A binder to this site on the iron-binding protein IscA from Yersinia pseudotuberculosis faced two kinds of chemistry at once. Phenylalanines and leucines offered nonpolar surface, while arginine, lysine and glutamate side chains placed both signs of charge in the same region. Edits to a nanobody were tried against this site in turn, and each variant was compared with the parent sequence, meaning the best design up to that point. All structures and changes in binding described here were predicted by computation, and none was measured.

Target sequence: MSISISDSAAQRVSAFLNHRGKGLGLRLGVRTSGCSGMAYVLEFVDEINDDDIVFEDKGVKVIIDGKSMVYLDGTELDFVKEGLNEGFKFNNPNVSNECGCGESFNV

Starting nanobody: QLQLVESGGGLVQAGGSLRLSCTASGSTYGMGWFRQGPGKEREFVAYIDLYDGSTYYADSVKGRFTISRDNAKNTLYLQMNSLKSEDTAVYYCAAFGEENLMKRVWGKGTRVTVSS

Computed backbone of the complex, before any changes:
């Protein structure tokens, strides 16, 4: 099982942590959507819990709780600037459908 | 919960100027302005990059609008000069907060009306 981060995302995560002045990395998570799918969550991590799985890639820690790992295995965290939009994106090989912004998916 | 409150909208004649403000209740990780004109979809106006302070503008507003930020007041500004009737819209402040970097937080908007 593996999680990776792109060069652009690693640079942006490092910049955000530095601006924030604290934090160990980012947590990649999922939660149920009210409709019929899953939604991605991306939040700062100040403390690693016992159930967390930690991946380190390109000098950045990516933290996944154990329950989320089955949905996120093989995912790359990317940061994209597509025209005038920018943001983090989950490139998830396990997904059968996503919303247009990549915030929700079905497995 | 991050909250964004816009102000400074109003009625202005074409060729005039207006300055919008947006005060954030907490830390933000990117801030920008969007607008929605009558019968149109919400569109990008301007963005200021948190990391290096770089500014980005929609082509329709380049040279007329200037985005800036006062970190001490946690406030984003949009200086709008040489206003045109097509600038009439509800202007929204948007930002990413600490709760979920995948989800942009929006203010309630401030209305700008440009009359001829």
């Amino acid at each position: 099982m593996s999680i990776s981060i792109s060069d652009s995302a690693a640079q942006r995560v490092s910049a955000f942590l530095n601006h924030r002045g604290k934090g160990l990395g980012l947590r990649l998570g999922v939660r149920t959507s009210g409709c019929s799918g899953m939604a991605y969550v991306l939040e700062f991590v100040d403390e690693i819990n016992d159930d967390d799985i930690v991946f380190e890639d390109k000098g950045v820690k990516v933290i996944i709780d154990g329950k989320s790992m089955v949905y996120l295995d093989g995912t790359e965290l990317d940061f994209v600037k597509e025209g005038l939009n920018e943001g983090f994106k989950f490139n998830n090989p396990n997904v059968s459908n996503e919303c247009g912004c990549g915030e929700s998916f079905n497995v | 919960q991050l909250q964004l409150v816009e102000s400074g909208g109003g009625l202005v004649q074409a060729g005039g100027s207006l300055r919008l403000s947006c005060t954030a209740s907490g830390s933000t990780y990117g801030m920008g302005w969007f607008r929605q004109g009558p019968g149109k979809e919400r569109e990008f106006v301007a963005y200021i990059d948190l990391y290096d302070g770089s500014t980005y503008y929609a082509d329709s507003v380049k040279g007329r609008f200037t985005i800036s930020r006062d970190n001490a007041k946690n406030t984003l500004y949009l200086q709008m000069n040489s206003l045109k009737s097509e600038d009439t819209a509800v202007y929204y402040c948007a930002a990413f907060g600490e709760e979920n970097l995948m989800k942009r937080v929006w203010g309630k908007g401030t209305r700008v009306t440009v009359s001829s």

Residues were numbered sequentially along each chain, without an antibody numbering scheme.

The first variant changed binder glycine 30 to alanine, at a position with no steady contact with the target. The modelled interaction became weaker, and the glycine was kept. Ala30 found no partner either. Elsewhere, binder Tyr56 came to rest on target Leu84, while binder Asp49 lost its salt bridge to target Arg12, which may have contributed to the decline.

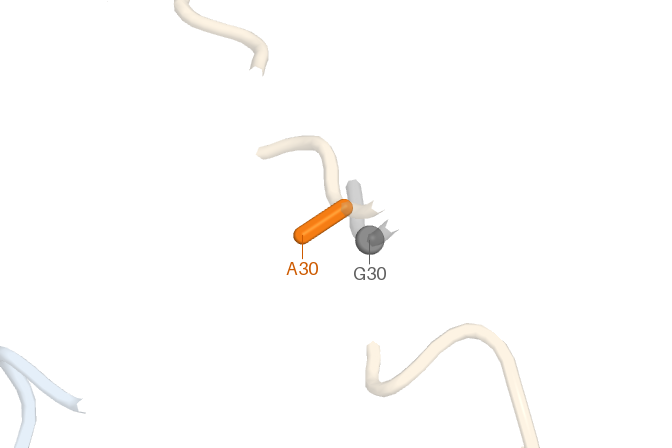
Binder glycine 30 to alanine, with no target residue near enough to draw; close-ups show the old side chain in gray, the new one in orange and target residues in blue. The close-ups each come from a single predicted structure, whose polar contacts are dashed; the discussion ignores those that don't recur across predictions.

Binder glutamate 98 to leucine replaced a residue that lay against target Arg20 and Phe44 and formed a salt bridge with the arginine. The edit weakened the modelled interaction and was set aside. Leu98 contacted target Phe16 and Phe44, and binder Tyr29 exchanged target His19 and Phe44 for Phe79 and Phe88. In this parent sequence, the new nonpolar contacts apparently did not repay the loss of the charge pair.

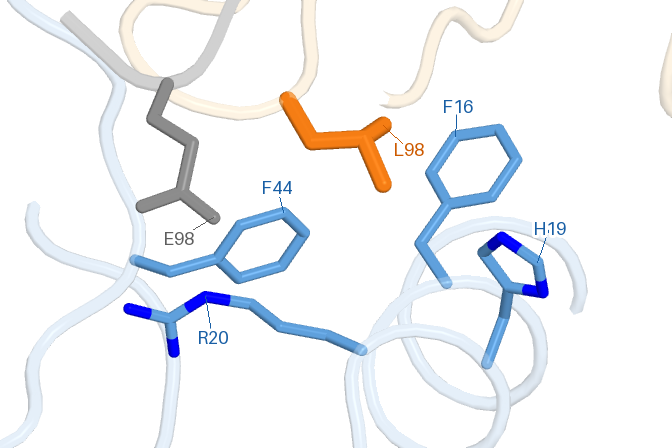
Binder glutamate 98 to leucine, with target Phe16, His19, Arg20 and Phe44.

Binder threonine 28 to histidine altered a residue that only grazed target His19. Predicted binding was essentially unchanged, so the threonine stayed. His28 made a hydrogen bond to His19 through its backbone, an interaction that does not require a histidine side chain. Binder Leu50 meanwhile lost its contact with the same target residue, and the gains and losses may have cancelled.

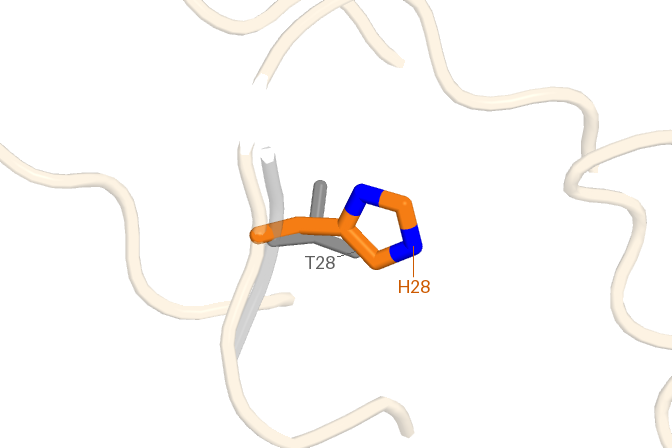
Binder threonine 28 to histidine, with no target residue near enough to draw.

Binder asparagine 100 to arginine removed a side chain that touched target Val41 and hydrogen-bonded to the backbone of target Leu42. A far weaker modelled interaction followed, and the variant was dropped. The arginine could not be placed with confidence, so its contacts offered no explanation. Losing the asparagine's hold on the target strand was one plausible cost.

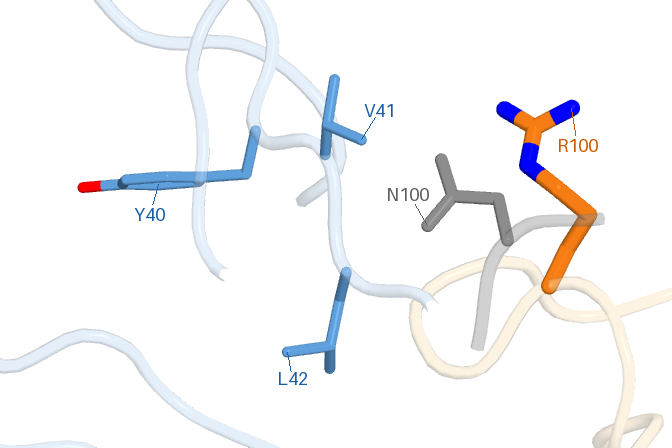
Binder asparagine 100 to arginine, with target Tyr40, Val41 and Leu42.

The next variant combined three binder edits: tyrosine 47 to asparagine, phenylalanine 96 to arginine and glutamate 98 to leucine. Tyr47 had rested against target Glu86 and hydrogen-bonded to it, Phe96 had only brushed that glutamate, and Glu98 had engaged target Arg20 and Phe44. Together the edits strengthened the modelled interaction, and this variant became the parent sequence.

The nanobody shifted on the target. Asn47 retained a hydrogen bond to Glu86, Arg96 formed one to the Glu86 backbone, and Leu98 lay against target Phe16. Binder Tyr29 again moved onto target Phe79 and Phe88. Since the leucine alone had been unfavorable, the gain probably depended on one or both of its companions, but no single edit could be credited.

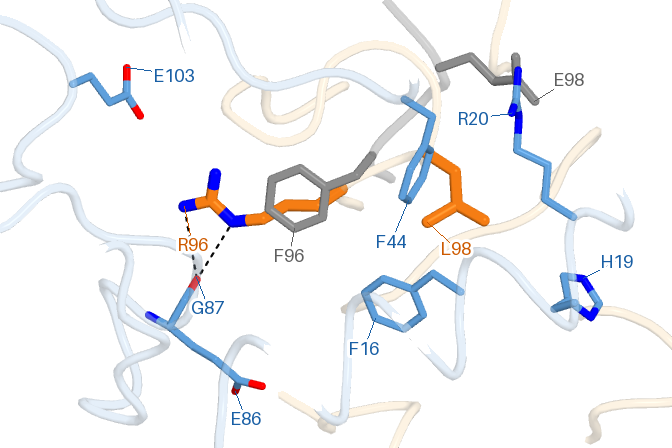
Binder glutamate 98 to leucine and phenylalanine 96 to arginine, with target residues including Phe16, Arg20, Phe44, Glu86 and Glu103.

Binder asparagine 100 to arginine was then repeated in the new parent sequence, where the asparagine made only marginal contact with target Leu42. This time the modelled interaction grew slightly stronger, and the edit was carried forward. Arg100 sat near target Arg31, a pairing of like charges that did not explain the gain. The benefit may have been indirect, as binder Phe44, Tyr51 and Arg96 picked up contacts with target Gly83, Phe16 and Gly87, respectively. Replacing the asparagine probably cost less once it no longer hydrogen-bonded to the target strand.

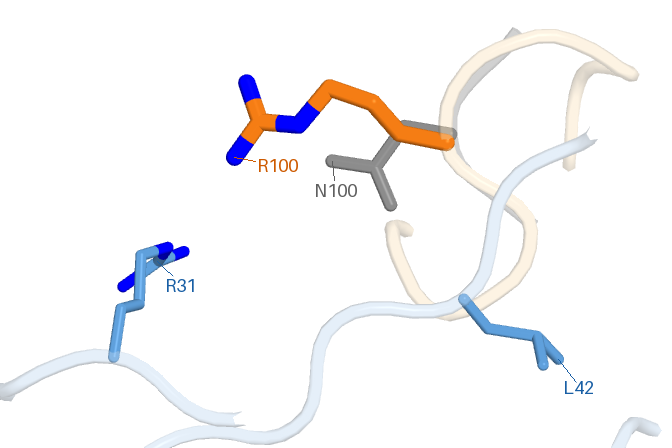
Binder asparagine 100 to arginine, with target Arg31 and Leu42.

Binder glycine 30 to alanine was also revisited, with the glycine still lacking a steady target partner. The modelled interaction held about level, and the edit was not retained. Ala30 just reached target Glu86, and binder Arg100 gained a salt bridge to target Glu43 without evident benefit. The bridge from binder Asp49 to target Arg12 survived here, which may be why the added methyl group was tolerated.

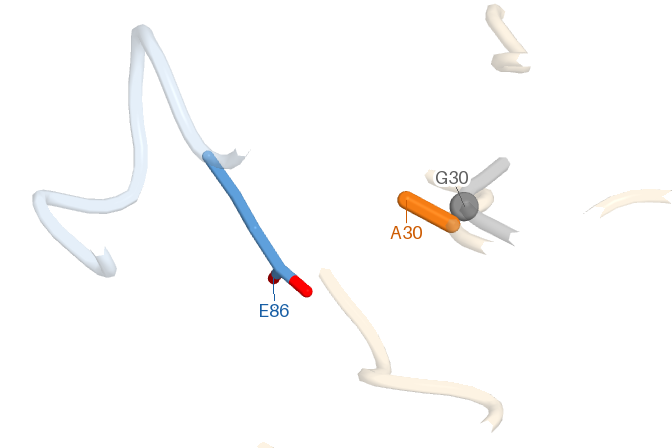
Binder glycine 30 to alanine, with target Glu86.

Binder leucine 50 to isoleucine moved the branch point of a side chain that by now had no consistent target contact. It made little difference to predicted binding, and the leucine remained. Ile50 only skimmed target Phe16, while other contacts formed and broke across the interface. The position seemed too peripheral for the choice of isomer to matter much.

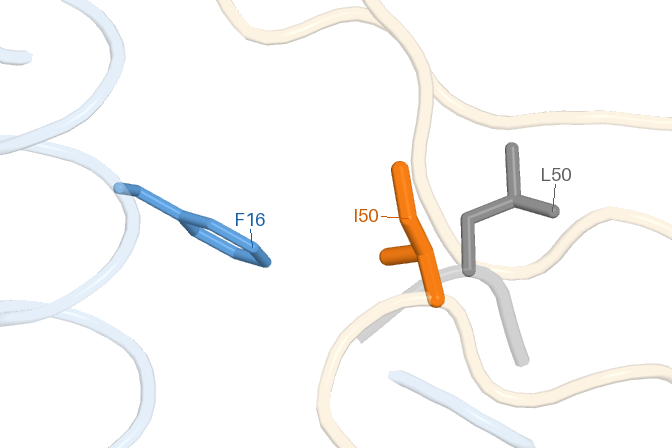
Binder leucine 50 to isoleucine, with target Phe16.

Binder arginine 96 to leucine replaced a residue that hydrogen-bonded to the backbone of target Glu86, lay against Gly87 and formed a salt bridge with Glu103. The modelled interaction weakened, so the arginine was retained. Leu96 made only glancing contact with target Glu86 and Asn106. A hydrocarbon side chain can supply neither a hydrogen bond nor a countercharge, which likely made it a poor match for these acidic loops.

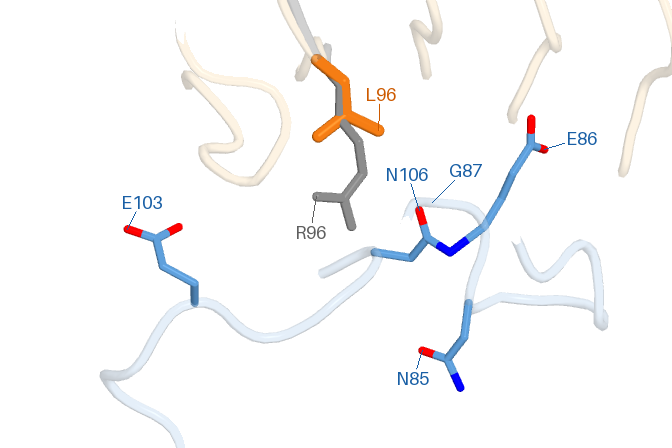
Binder arginine 96 to leucine, with target Asn85, Glu86, Gly87, Glu103 and Asn106.

Binder aspartate 49 to histidine changed a residue that formed salt bridges with target Arg12 and Lys81 while pressing against the like-charged target Glu86. The result was a far weaker modelled interaction, and the aspartate stayed. His49 contacted Lys81 and Glu86 and hydrogen-bonded to the backbone of target Gly83 and Asn85, but both salt bridges were gone. So was the hydrogen bond from binder Asn47 to Glu86. Pairing with the basic residues appeared to be worth more than any relief from repulsion that a largely neutral histidine provided.

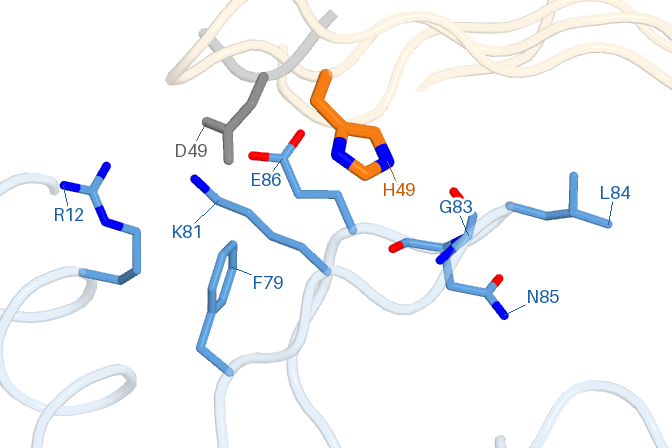
Binder aspartate 49 to histidine, with target residues including Arg12, Lys81, Gly83, Asn85 and Glu86.

Binder asparagine 47 to glutamine lengthened a side chain that hydrogen-bonded to target Glu86. The variant was predicted to bind more weakly and was discarded. Gln47 rested against target Gly83 and Glu86 without making that bond, and binder Phe44 lost contact with target Leu84. Both tyrosine and asparagine had made the bond, so the placement of the polar group was a likelier cause than size alone.

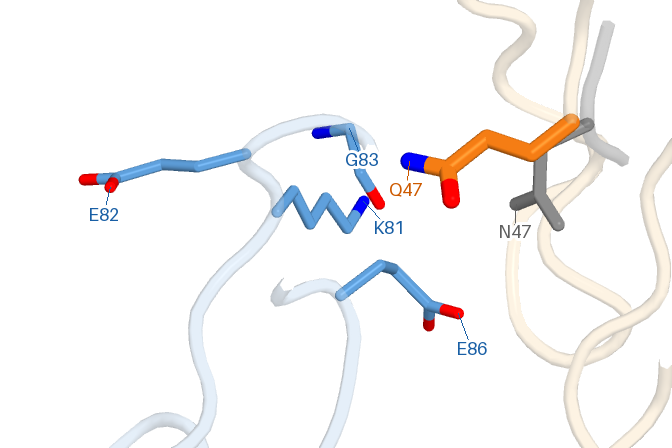
Binder asparagine 47 to glutamine, with target Lys81, Glu82, Gly83 and Glu86.

Binder glycine 97 to aspartate added a charged side chain where there had been no steady target contact. The modelled interaction became slightly stronger, and the variant took over as the parent sequence. Asp97 had no steady target partner either, so direct contacts did not account for the gain. Binder Leu98 now reached target Phe44, and binder Arg96 drew away from target Gly87. Replacing a flexible glycine may have adjusted the loop that carried these neighbors.

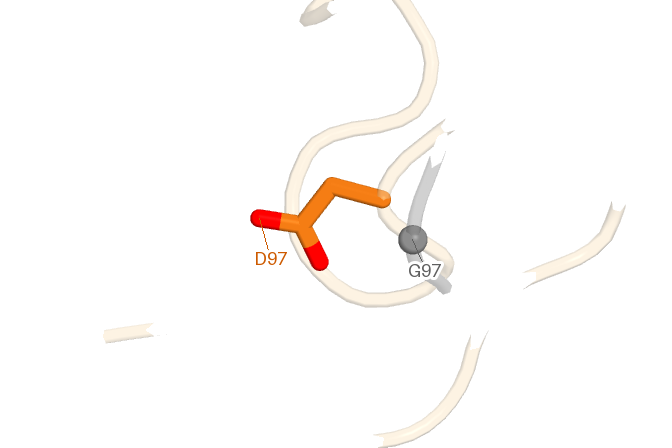
Binder glycine 97 to aspartate, with no target residue near enough to draw.

Binder arginine 96 to leucine was tried again in this background, where the arginine still bonded to the backbone of target Glu86 and paired with Glu103. The modelled interaction was far weaker, and the parent sequence stood. Leu96 lay against Glu86 but made neither polar interaction. Binder Tyr51 also lost contact with target Arg12 and Ala15, as did binder Met102 with target Phe88. Both leucine variants suggested that nonpolar contact could not substitute for the arginine's charge and hydrogen bonding.

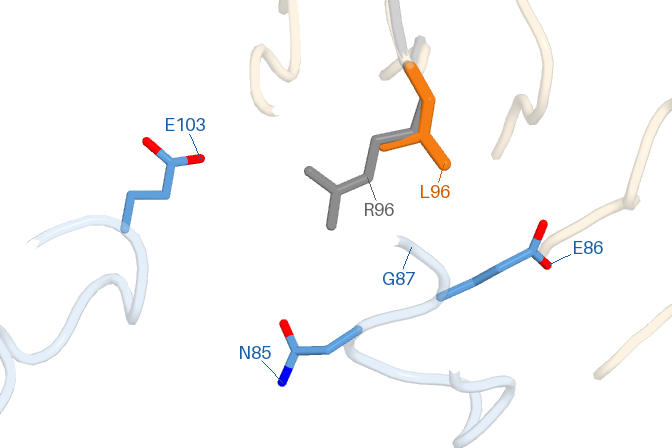
Binder arginine 96 to leucine, with target Asn85, Glu86, Gly87 and Glu103.

Binder leucine 101 to isoleucine altered a residue that nestled among target Leu42, Phe44 and Phe88 and shared a backbone-to-backbone hydrogen bond with Leu42. Predicted binding weakened greatly, and the leucine was kept. Ile101 touched the same target residues, but the backbone bond disappeared, as did the salt bridge from binder Asp49 to target Lys81. Isoleucine branches next to the main chain, which may have disturbed the alignment of the binder loop with the target strand.

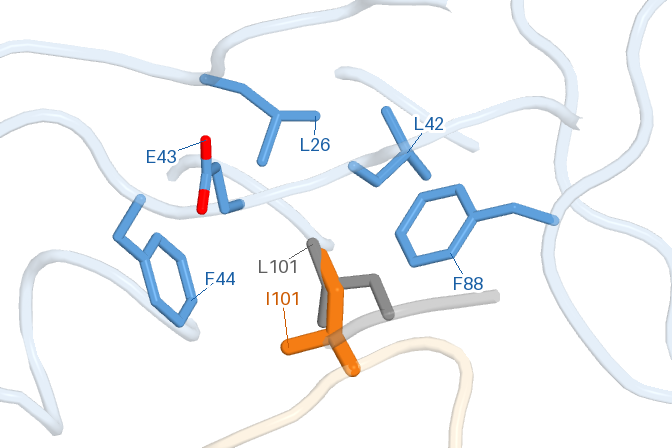
Binder leucine 101 to isoleucine, with target Leu26, Leu42, Glu43, Phe44 and Phe88.

The best design overall carried five edits: tyrosine 47 to asparagine, phenylalanine 96 to arginine, glycine 97 to aspartate, glutamate 98 to leucine and asparagine 100 to arginine. Its modelled interaction was far stronger than that of the starting nanobody, although its interface was predicted with only moderate confidence.

Final nanobody: QLQLVESGGGLVQAGGSLRLSCTASGSTYGMGWFRQGPGKEREFVANIDLYDGSTYYADSVKGRFTISRDNAKNTLYLQMNSLKSEDTAVYYCAARDLERLMKRVWGKGTRVTVSS

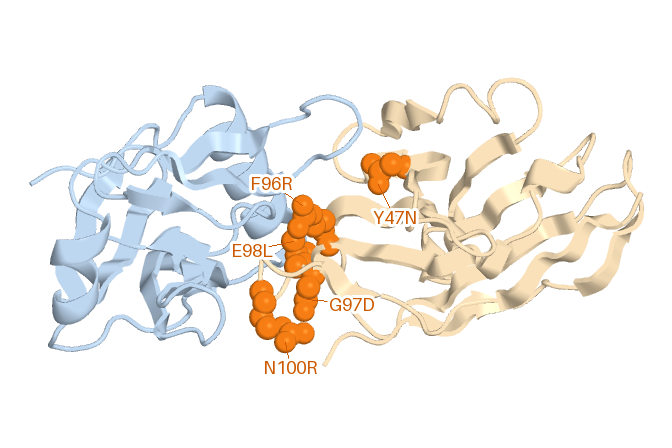
The whole final complex, with the target in pale blue, the binder in pale orange and side chains that differ from the start as orange spheres.

The predictions favored a binder that covered the target's nonpolar patch and matched the charges around it. Binder Tyr29, Leu98, Leu101 and Met102 together covered target Phe16, Leu42, Phe44, Phe79, Phe88 and Phe90, while binder Tyr51 lay along the target helix. Of these, Leu101 with its backbone hydrogen bond had the clearest support, Leu98 was accepted only in combination, and the others were never varied.

On the polar side, the predictions favored an acidic side chain at binder position 49, which shared target Arg12 and Lys81 with binder Asp52. They also favored a long, positively charged hydrogen-bond donor at position 96, reaching target Glu103 and the Glu86 backbone. Binder Asp97 and Arg100 brought small, probably indirect gains, the latter only after the pose had shifted. The edits to avoid were those that removed the charge at 49 or 96, introduced branching next to the backbone at 101, or lengthened asparagine to glutamine at 47.